User: The target is a type 11 methyltransferase from Katanobacteria: MYHNVSSLEEMCEAIKETGRVLRKGGYVCFNLFSSNYIDPSLVKISNRVFLTEEKLPMVLISKSEFVNYFNKHGMVTNGDITEYERVVTTGKRSVMRGIFRKV
The starting minibinder is: HPADLGLHFFNFRGDRSPLRFAPRNREEMERFVERNAGKSAIEIIRAFARIFSDLPDTEDPEVQRELREFFFELSDLFYELLLRRRRRRRR

Backbone model:
């Protein structure tokens, strides 16, 4: 869901909109690459923004930064956030998964 | 196998989705991705909020665990299909 952004500002706007549309007690799930591992083949083009070999933008931030953005908009983690290593066509990624709940 | 995780969960549930508006299988997810192709992240979030607003109220821990696993599989499959769509558009 949040993979569909090309800048940190766009990611922050998407998180804000998530908070606006969720009802109290509503859920949102996420699956996102994190900055826990940054593959050497990725080229940094601006703050928190990288390009793959195929020139696809990706925003990489830490788990704590991601959680803080949700907390700012009235959402808290629901259960553990897990991280996994994933091999994709253009290298290795750290993937984080979890659920937030609107409070 | 990551590509098969969504199919495994849907096959366990058959055509019984715990969420009325959520895709029930890979083919429905592919259609969901195509319907939302070209939409902004904000517009996609609105589409997913409809799915989550129909979540059954339950305190059964087994059902809660299955719902969490369903959300993770759905998110993984959606991301995979969306990336494939972006690559096709750029090429």
């Amino acid at each position: 869901m949040y993979h569909n952004v090309s800048s940190l500002e766009e990611m922050c706007e998407a998180i804000k909109e998530t908070g606006r549309v969720l009802r109290k007690g509503g859920y949102v799930c996420f699956n996102l690459f994190s900055s826990n591992y940054i593959d050497p083949s990725l080229v940094k083009i601006s703050n928190r923004v990288f390009l793959t070999e195929e020139k696809l933008p990706m925003v990489l931030i830490s788990k704590s930064e991601f959680v803080n953005y949700f907390n700012k908009h009235g959402m808290v983690t629901n259960g553990d956030i897990t991280e996994y290593e994933r091999v994709v066509t253009t290298g290795k990624r750290s993937v984080m998964r979890g659920i937030f709940r609107k409070v | 196998h990551p590509a098969d995780l969504g199919l495994h969960f849907f096959n366990f549930r058959g055509d019984r989705s715990p969420l009325r508006f959520a895709p029930r299988n890979r083919e429905e997810m592919e259609r969901f991705v195509e319907r939302n192709a070209g939409k902004s992240a904000i517009e996609i979030i609105r589409a997913f909020a409809r799915i989550f607003s129909d979540l059954p109220d339950t305190e059964d821990p087994e059902v809660q665990r299955e719902l969490r696993e369903f959300f993770f599989e759905l998110s993984d499959l959606f991301y995979e299909l969306l990336l494939r769509r972006r690559r096709r558009r750029r090429r």
What is the site like?

Model: It spans a target helix running through E10, A14, E17 and V21, a strand carrying Y27 to N31, neighboring strands with R86 and R97, and loops around M1 and E54. All structures and binding effects here are computed, so experiments could show something different.

User: Explain briefly how E80→R in the binder changes binding.

Model: It leaves predicted binding about as is. The charge reverses on helix 3, but neither the start nor the mutant can be placed reliably on the target. The start remains the parent sequence, which changes only when a mutant improves on it.

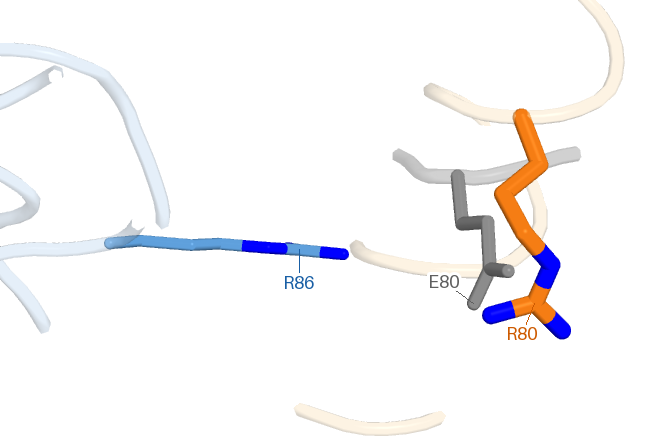
Binder E80→R near target R86, with the old side chain gray, the new one orange and target residues blue. In every panel, a dashed line is a polar contact in that particular model; the text goes by what most predictions agree on, which may be fewer bonds.

User: True or false: A41→R, F48→T and Y79→Q together would cost some binding.

Model: True, predicted binding falls. Helix 2 gains a charge, and helices 2 and 3 each lose an aromatic ring. With no dependable pose, the cause stays open.

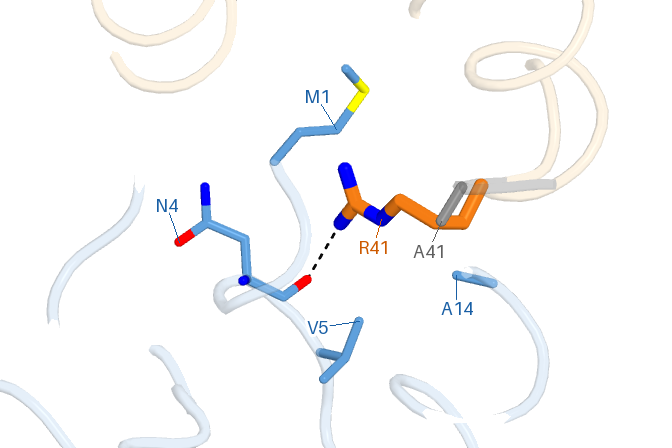
Binder A41→R with target M1, N4, V5 and A14.

User: Real talk, is I42→V with F71→Y bad news?

Model: No, the prediction is about neutral, though a credible pose appears. V42 on helix 2 rests against target E13, A14 and E17, while Y71 on helix 3 hydrogen-bonds to the backbone of target C29. The parent sequence stays.

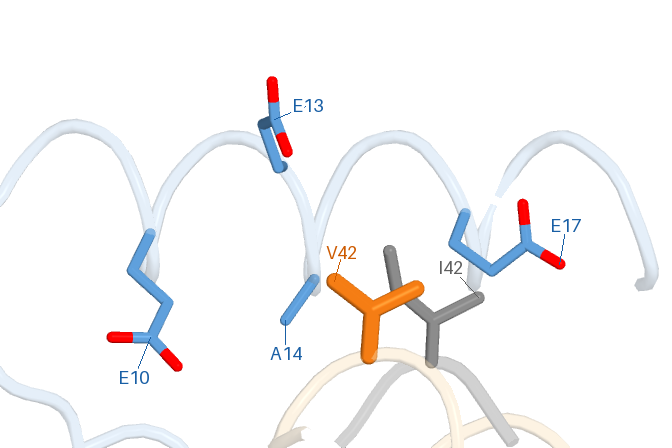
Binder I42→V with target E10, E13, A14 and E17.

User: Does F78→G strengthen binding?

Model: No, modelled binding gets weaker. Glycine removes a large hydrophobic side chain and may loosen helix 3, but there are no trustworthy contacts to confirm that.

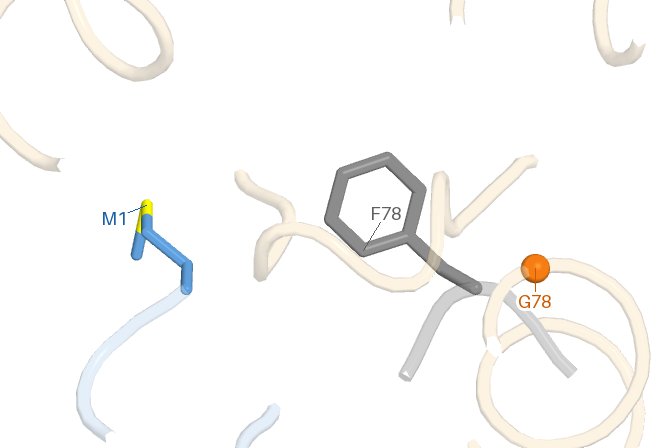
Binder F78→G with target M1.

User: Assess whether the S40→N mutant is likely to gain or lose affinity.

Model: Likely neither; predicted affinity holds. One small polar residue replaces another in a binder loop, and the docking remains uncertain.

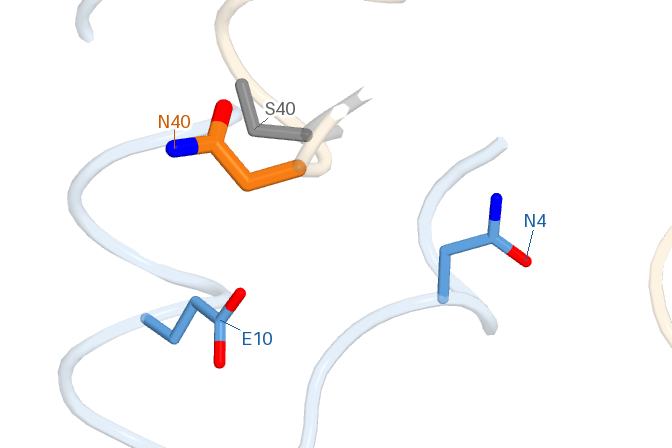
Binder S40→N with target N4 and E10.

User: How do F78→G, R86→K and R90→Y in the binder change binding?

Model: They erode predicted binding, with no clear pose to show why. F78→G is unfavorable alone, so the mutations late in helix 3 and in the tail need not be responsible.

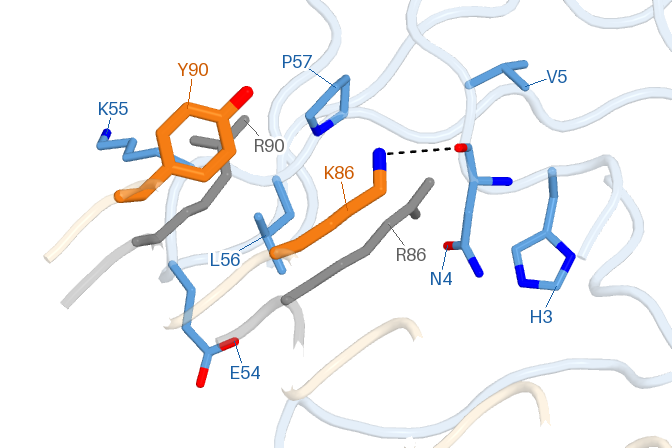
Binder R86→K and R90→Y with target N4, E54, L56 and their neighbors.

User: True or false: P56→L with F71→Y would cost some binding.

Model: False; binding is predicted to stay about level. Leucine replaces proline at the end of helix 2, and the ring on helix 3 gains a hydroxyl, but the binder's placement is unresolved. Neither is kept.

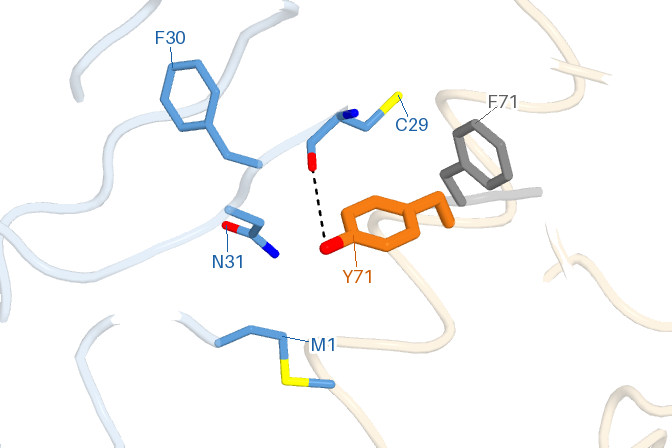
Binder F71→Y with target M1, C29, F30 and N31, the old binder laid onto the new pose.

User: Is I42→V with Q64→F bad news?

Model: Yes, computed binding suffers. A helix 2 side chain shrinks and a polar one on helix 3 turns aromatic. Without a settled pose, contacts cannot explain the loss.

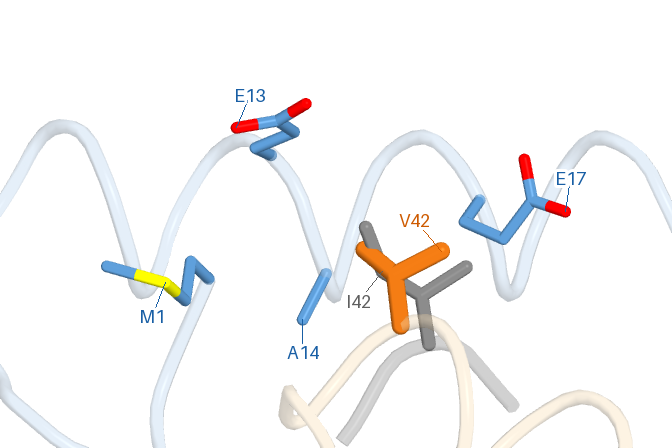
Binder I42→V with target M1, E13, A14 and E17.

User: Do S40→E and Y79→K strengthen binding?

Model: No, it is predicted to weaken. They put a negative charge in a loop and a positive one on helix 3. No reliable interface emerges, and their effects cannot be separated.

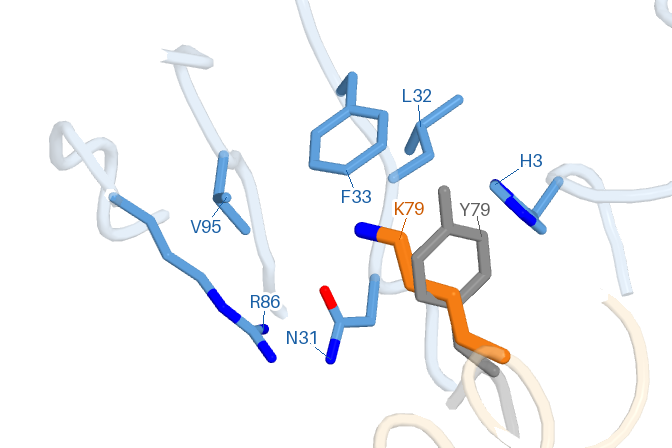
Binder Y79→K with target H3, N31, F33, R86 and their neighbors.

User: Is a binder with Y79→D and R86→A likely to gain or lose affinity?

Model: It is predicted to gain, and it takes a defined pose. On helix 3, D79 hydrogen-bonds to target N4, and A86 sits against target L56. A short hydrogen-bond acceptor may suit the amide, and a methyl group the leucine, though neither mutation is isolated. This becomes the parent sequence.

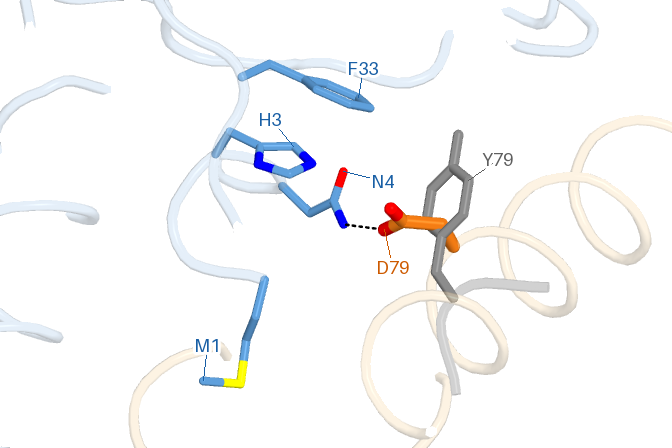
Binder Y79→D with target M1, H3, N4 and F33, the old binder laid onto the new pose.

User: Explain what I44→L and D76→E do to binding.

Model: They erode predicted binding sharply, and the pose becomes uncertain again. In the parent sequence, I44 on helix 2 touches target M1, while D76 on helix 3 hydrogen-bonds to target N31 and forms salt bridges with target R86 and R97. Both swaps preserve chemistry, which suggests that shape or reach matters at one or both positions.

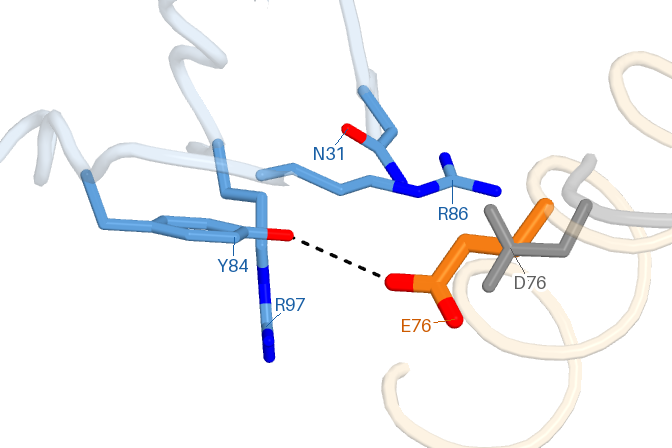
Binder D76→E with target N31, Y84, R86 and R97.

User: True or false: K39→R, P56→L and F71→Y would cost some binding.

Model: False; predicted binding rises greatly, and all three are carried forward. Binder L56 meets target Y27, where proline had no lasting contact. Y71 keeps the ring's packing against target C29 and F30 and adds a hydrogen bond to the C29 backbone. Loop residue 39 has no stable partner before or after.

Helix 2 also trades contacts: I42 reaches target E10, and R46 and R50 reach target V21, while A41 leaves target E10 and I45 leaves target E17 and T18. P56→L with F71→Y was neutral earlier, so the gain may depend on binder D79 and A86, or on R39.

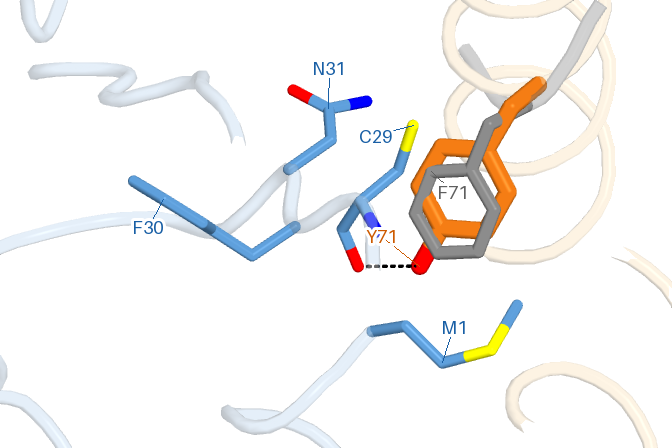
Binder F71→Y with target M1, C29, F30 and N31.

User: Real talk, is I42→V alone bad news?

Model: No, good news: modelled binding rises. Valine, one carbon smaller, gives up target E10 but keeps E13, A14 and E17. Binder R46 gains contact with target E17, while R50 loses target V21. The smaller side chain may let the helices fit together better, and it joins the parent sequence.

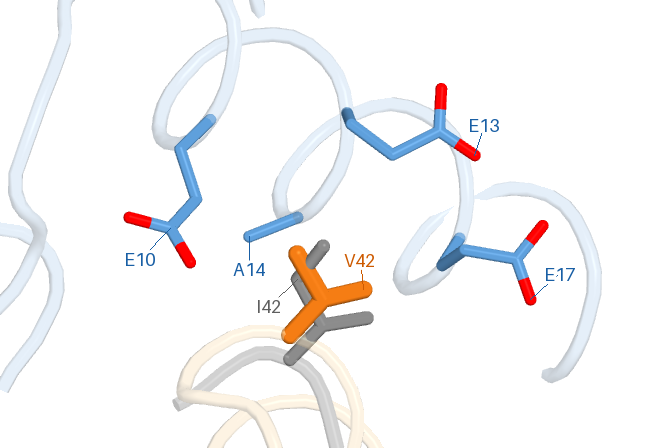
Binder I42→V with target E10, E13, A14 and E17.

User: Do F48→W and D76→E strengthen binding?

Model: No, predicted binding gets much weaker. W48 still touches target M1, and E76 keeps the salt bridges to target R86 and R97, but the hydrogen bond to target N31 disappears. Helix 2 also loses contacts with target A14, V21 and L22. Both mutants containing E76 fare very poorly, hinting that glutamate is too long, though each carries another mutation.

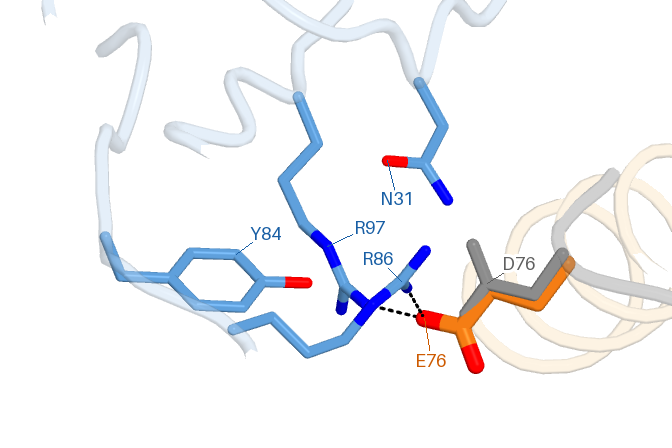
Binder D76→E with target N31, Y84, R86 and R97.

User: Assess the likely affinity of the mutant with S53→I and R87→K.

Model: It is expected to lose affinity. S53 on helix 2 lies against target L22 and hydrogen-bonds to the backbone of target Y27, whereas isoleucine has no hydroxyl and only grazes target V21. On helix 3, K87 still touches target E54 but lacks arginine's salt bridge. Either polar loss could matter.

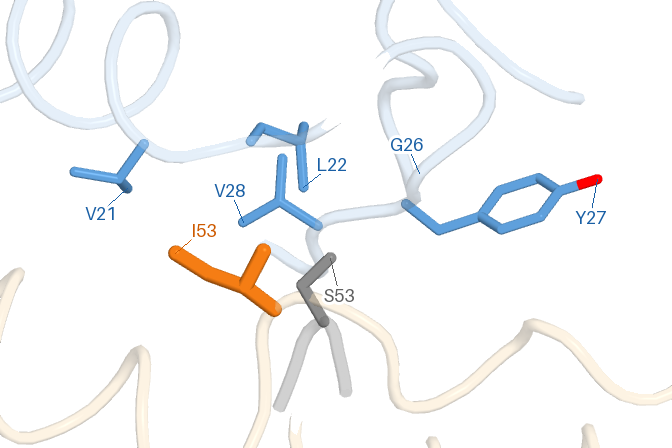
Binder S53→I with target V21, L22, G26, Y27 and V28.

User: How do Y71→A and L83→I change binding?

Model: They erode it severely in the prediction. Tyrosine covers target C29 and F30, while alanine scarcely reaches C29. Further along helix 3, I83 keeps leucine's contacts with target E54, L56 and T90, so the missing ring is the likelier cause, though it is not tested alone.

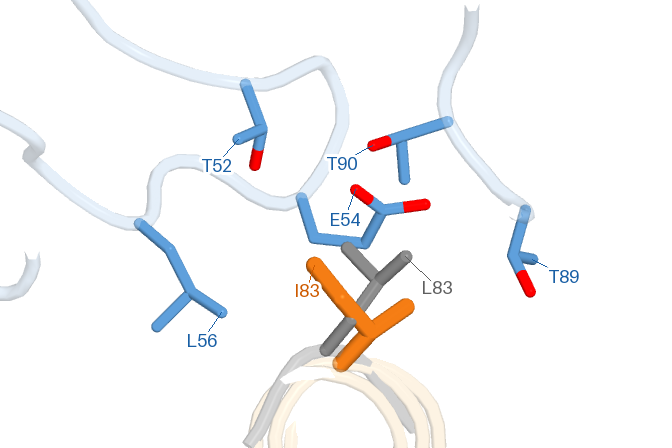
Binder L83→I with target T52, E54, L56, T89 and T90.

User: True or false: L56→Y and R68→Y in the binder would cost some binding.

Model: True, the predicted loss is large. Residue 56 keeps target Y27 and trades C29 for L22. Residue 68 on helix 3 keeps target C29 and I99 and adds G98. Those contacts do not explain the drop. The rings may displace helix 2, since V42, R46 and S53 lose target A14, V21 and L22, respectively.

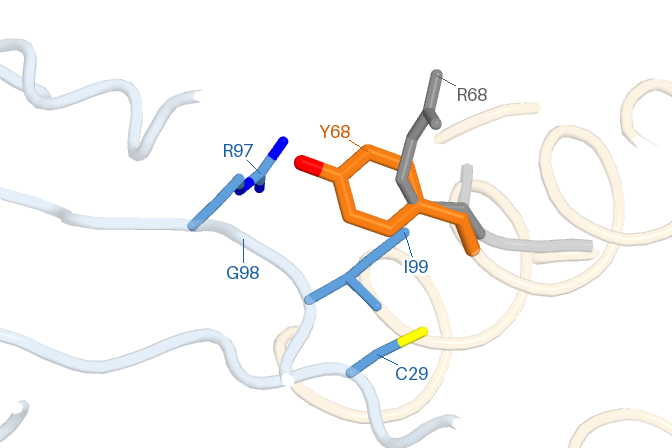
Binder R68→Y with target C29, R97, G98 and I99.

User: Is F48→M bad news for binding?

Model: Yes, predicted binding suffers. Both side chains touch target M1, and binder S75 even gains a hydrogen bond to that residue's backbone, so the contacts give no clear reason. A rigid ring may fill the space better than flexible methionine.

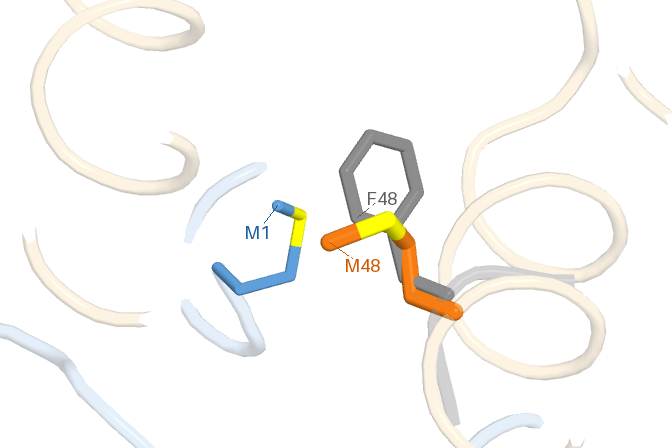
Binder F48→M with target M1.

User: Do F12→P and Q64→F strengthen binding?

Model: Yes, predicted binding strengthens, and both are kept. F64 packs against target Y27, which glutamine only brushed, plausibly because aromatic rings pair well. Y71 adds contact with target N31, while binder L56 loses target C29. Loop residue 12 makes no consistent contact either way, but proline could act through the fold. Q64→F was also in an earlier losing pair, so any benefit may depend on context.

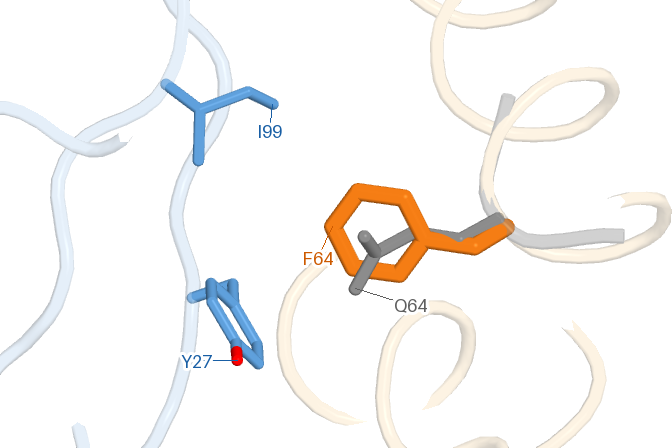
Binder Q64→F with target Y27 and I99.

User: Which design comes out best overall?

Model: The one carrying F12→P, K39→R, I42→V, P56→L, Q64→F, F71→Y, Y79→D and R86→A. It has a confidently modelled interface and is predicted to bind far better than the start: HPADLGLHFFNPRGDRSPLRFAPRNREEMERFVERNAGRSAVEIIRAFARIFSDLLDTEDPEVFRELREFYFELSDLFDELLLRRARRRRR

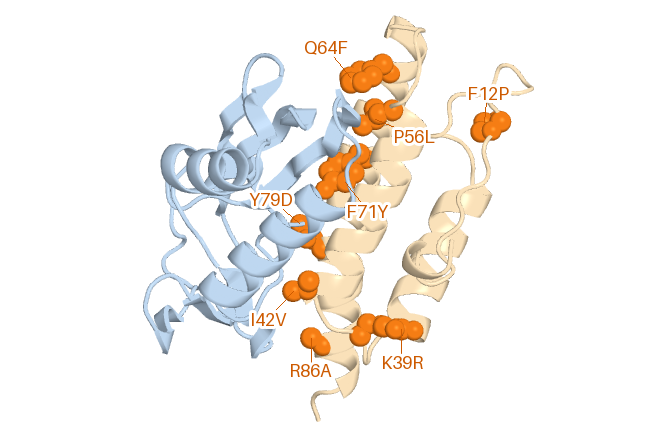
The final complex, with the target pale blue, the binder pale orange and side chains that differ from the start as orange spheres.

User: What does this target want from a binder?

Model: On helix 3, the predictions favor aromatics along the target strand: F64 against target Y27, and Y71 against target C29 to N31, with a backbone hydrogen bond. Short acids follow, with D76 bonding to target N31 and R86, and D79 to target H3 and N4. Further on, R87 pairs with target E54.

On helix 2, they favor compact V42 against the target helix, the F48 ring on target M1, small polar S53 at the backbone of target Y27, and leucine at 56 against that same tyrosine.

They disfavor methionine at binder position 48 and, in the starting sequence, glycine at 78. Glutamate at 76, alanine at 71, isoleucine at 53 and tyrosines at 56 and 68 also look best avoided, though that evidence comes only from combined mutations.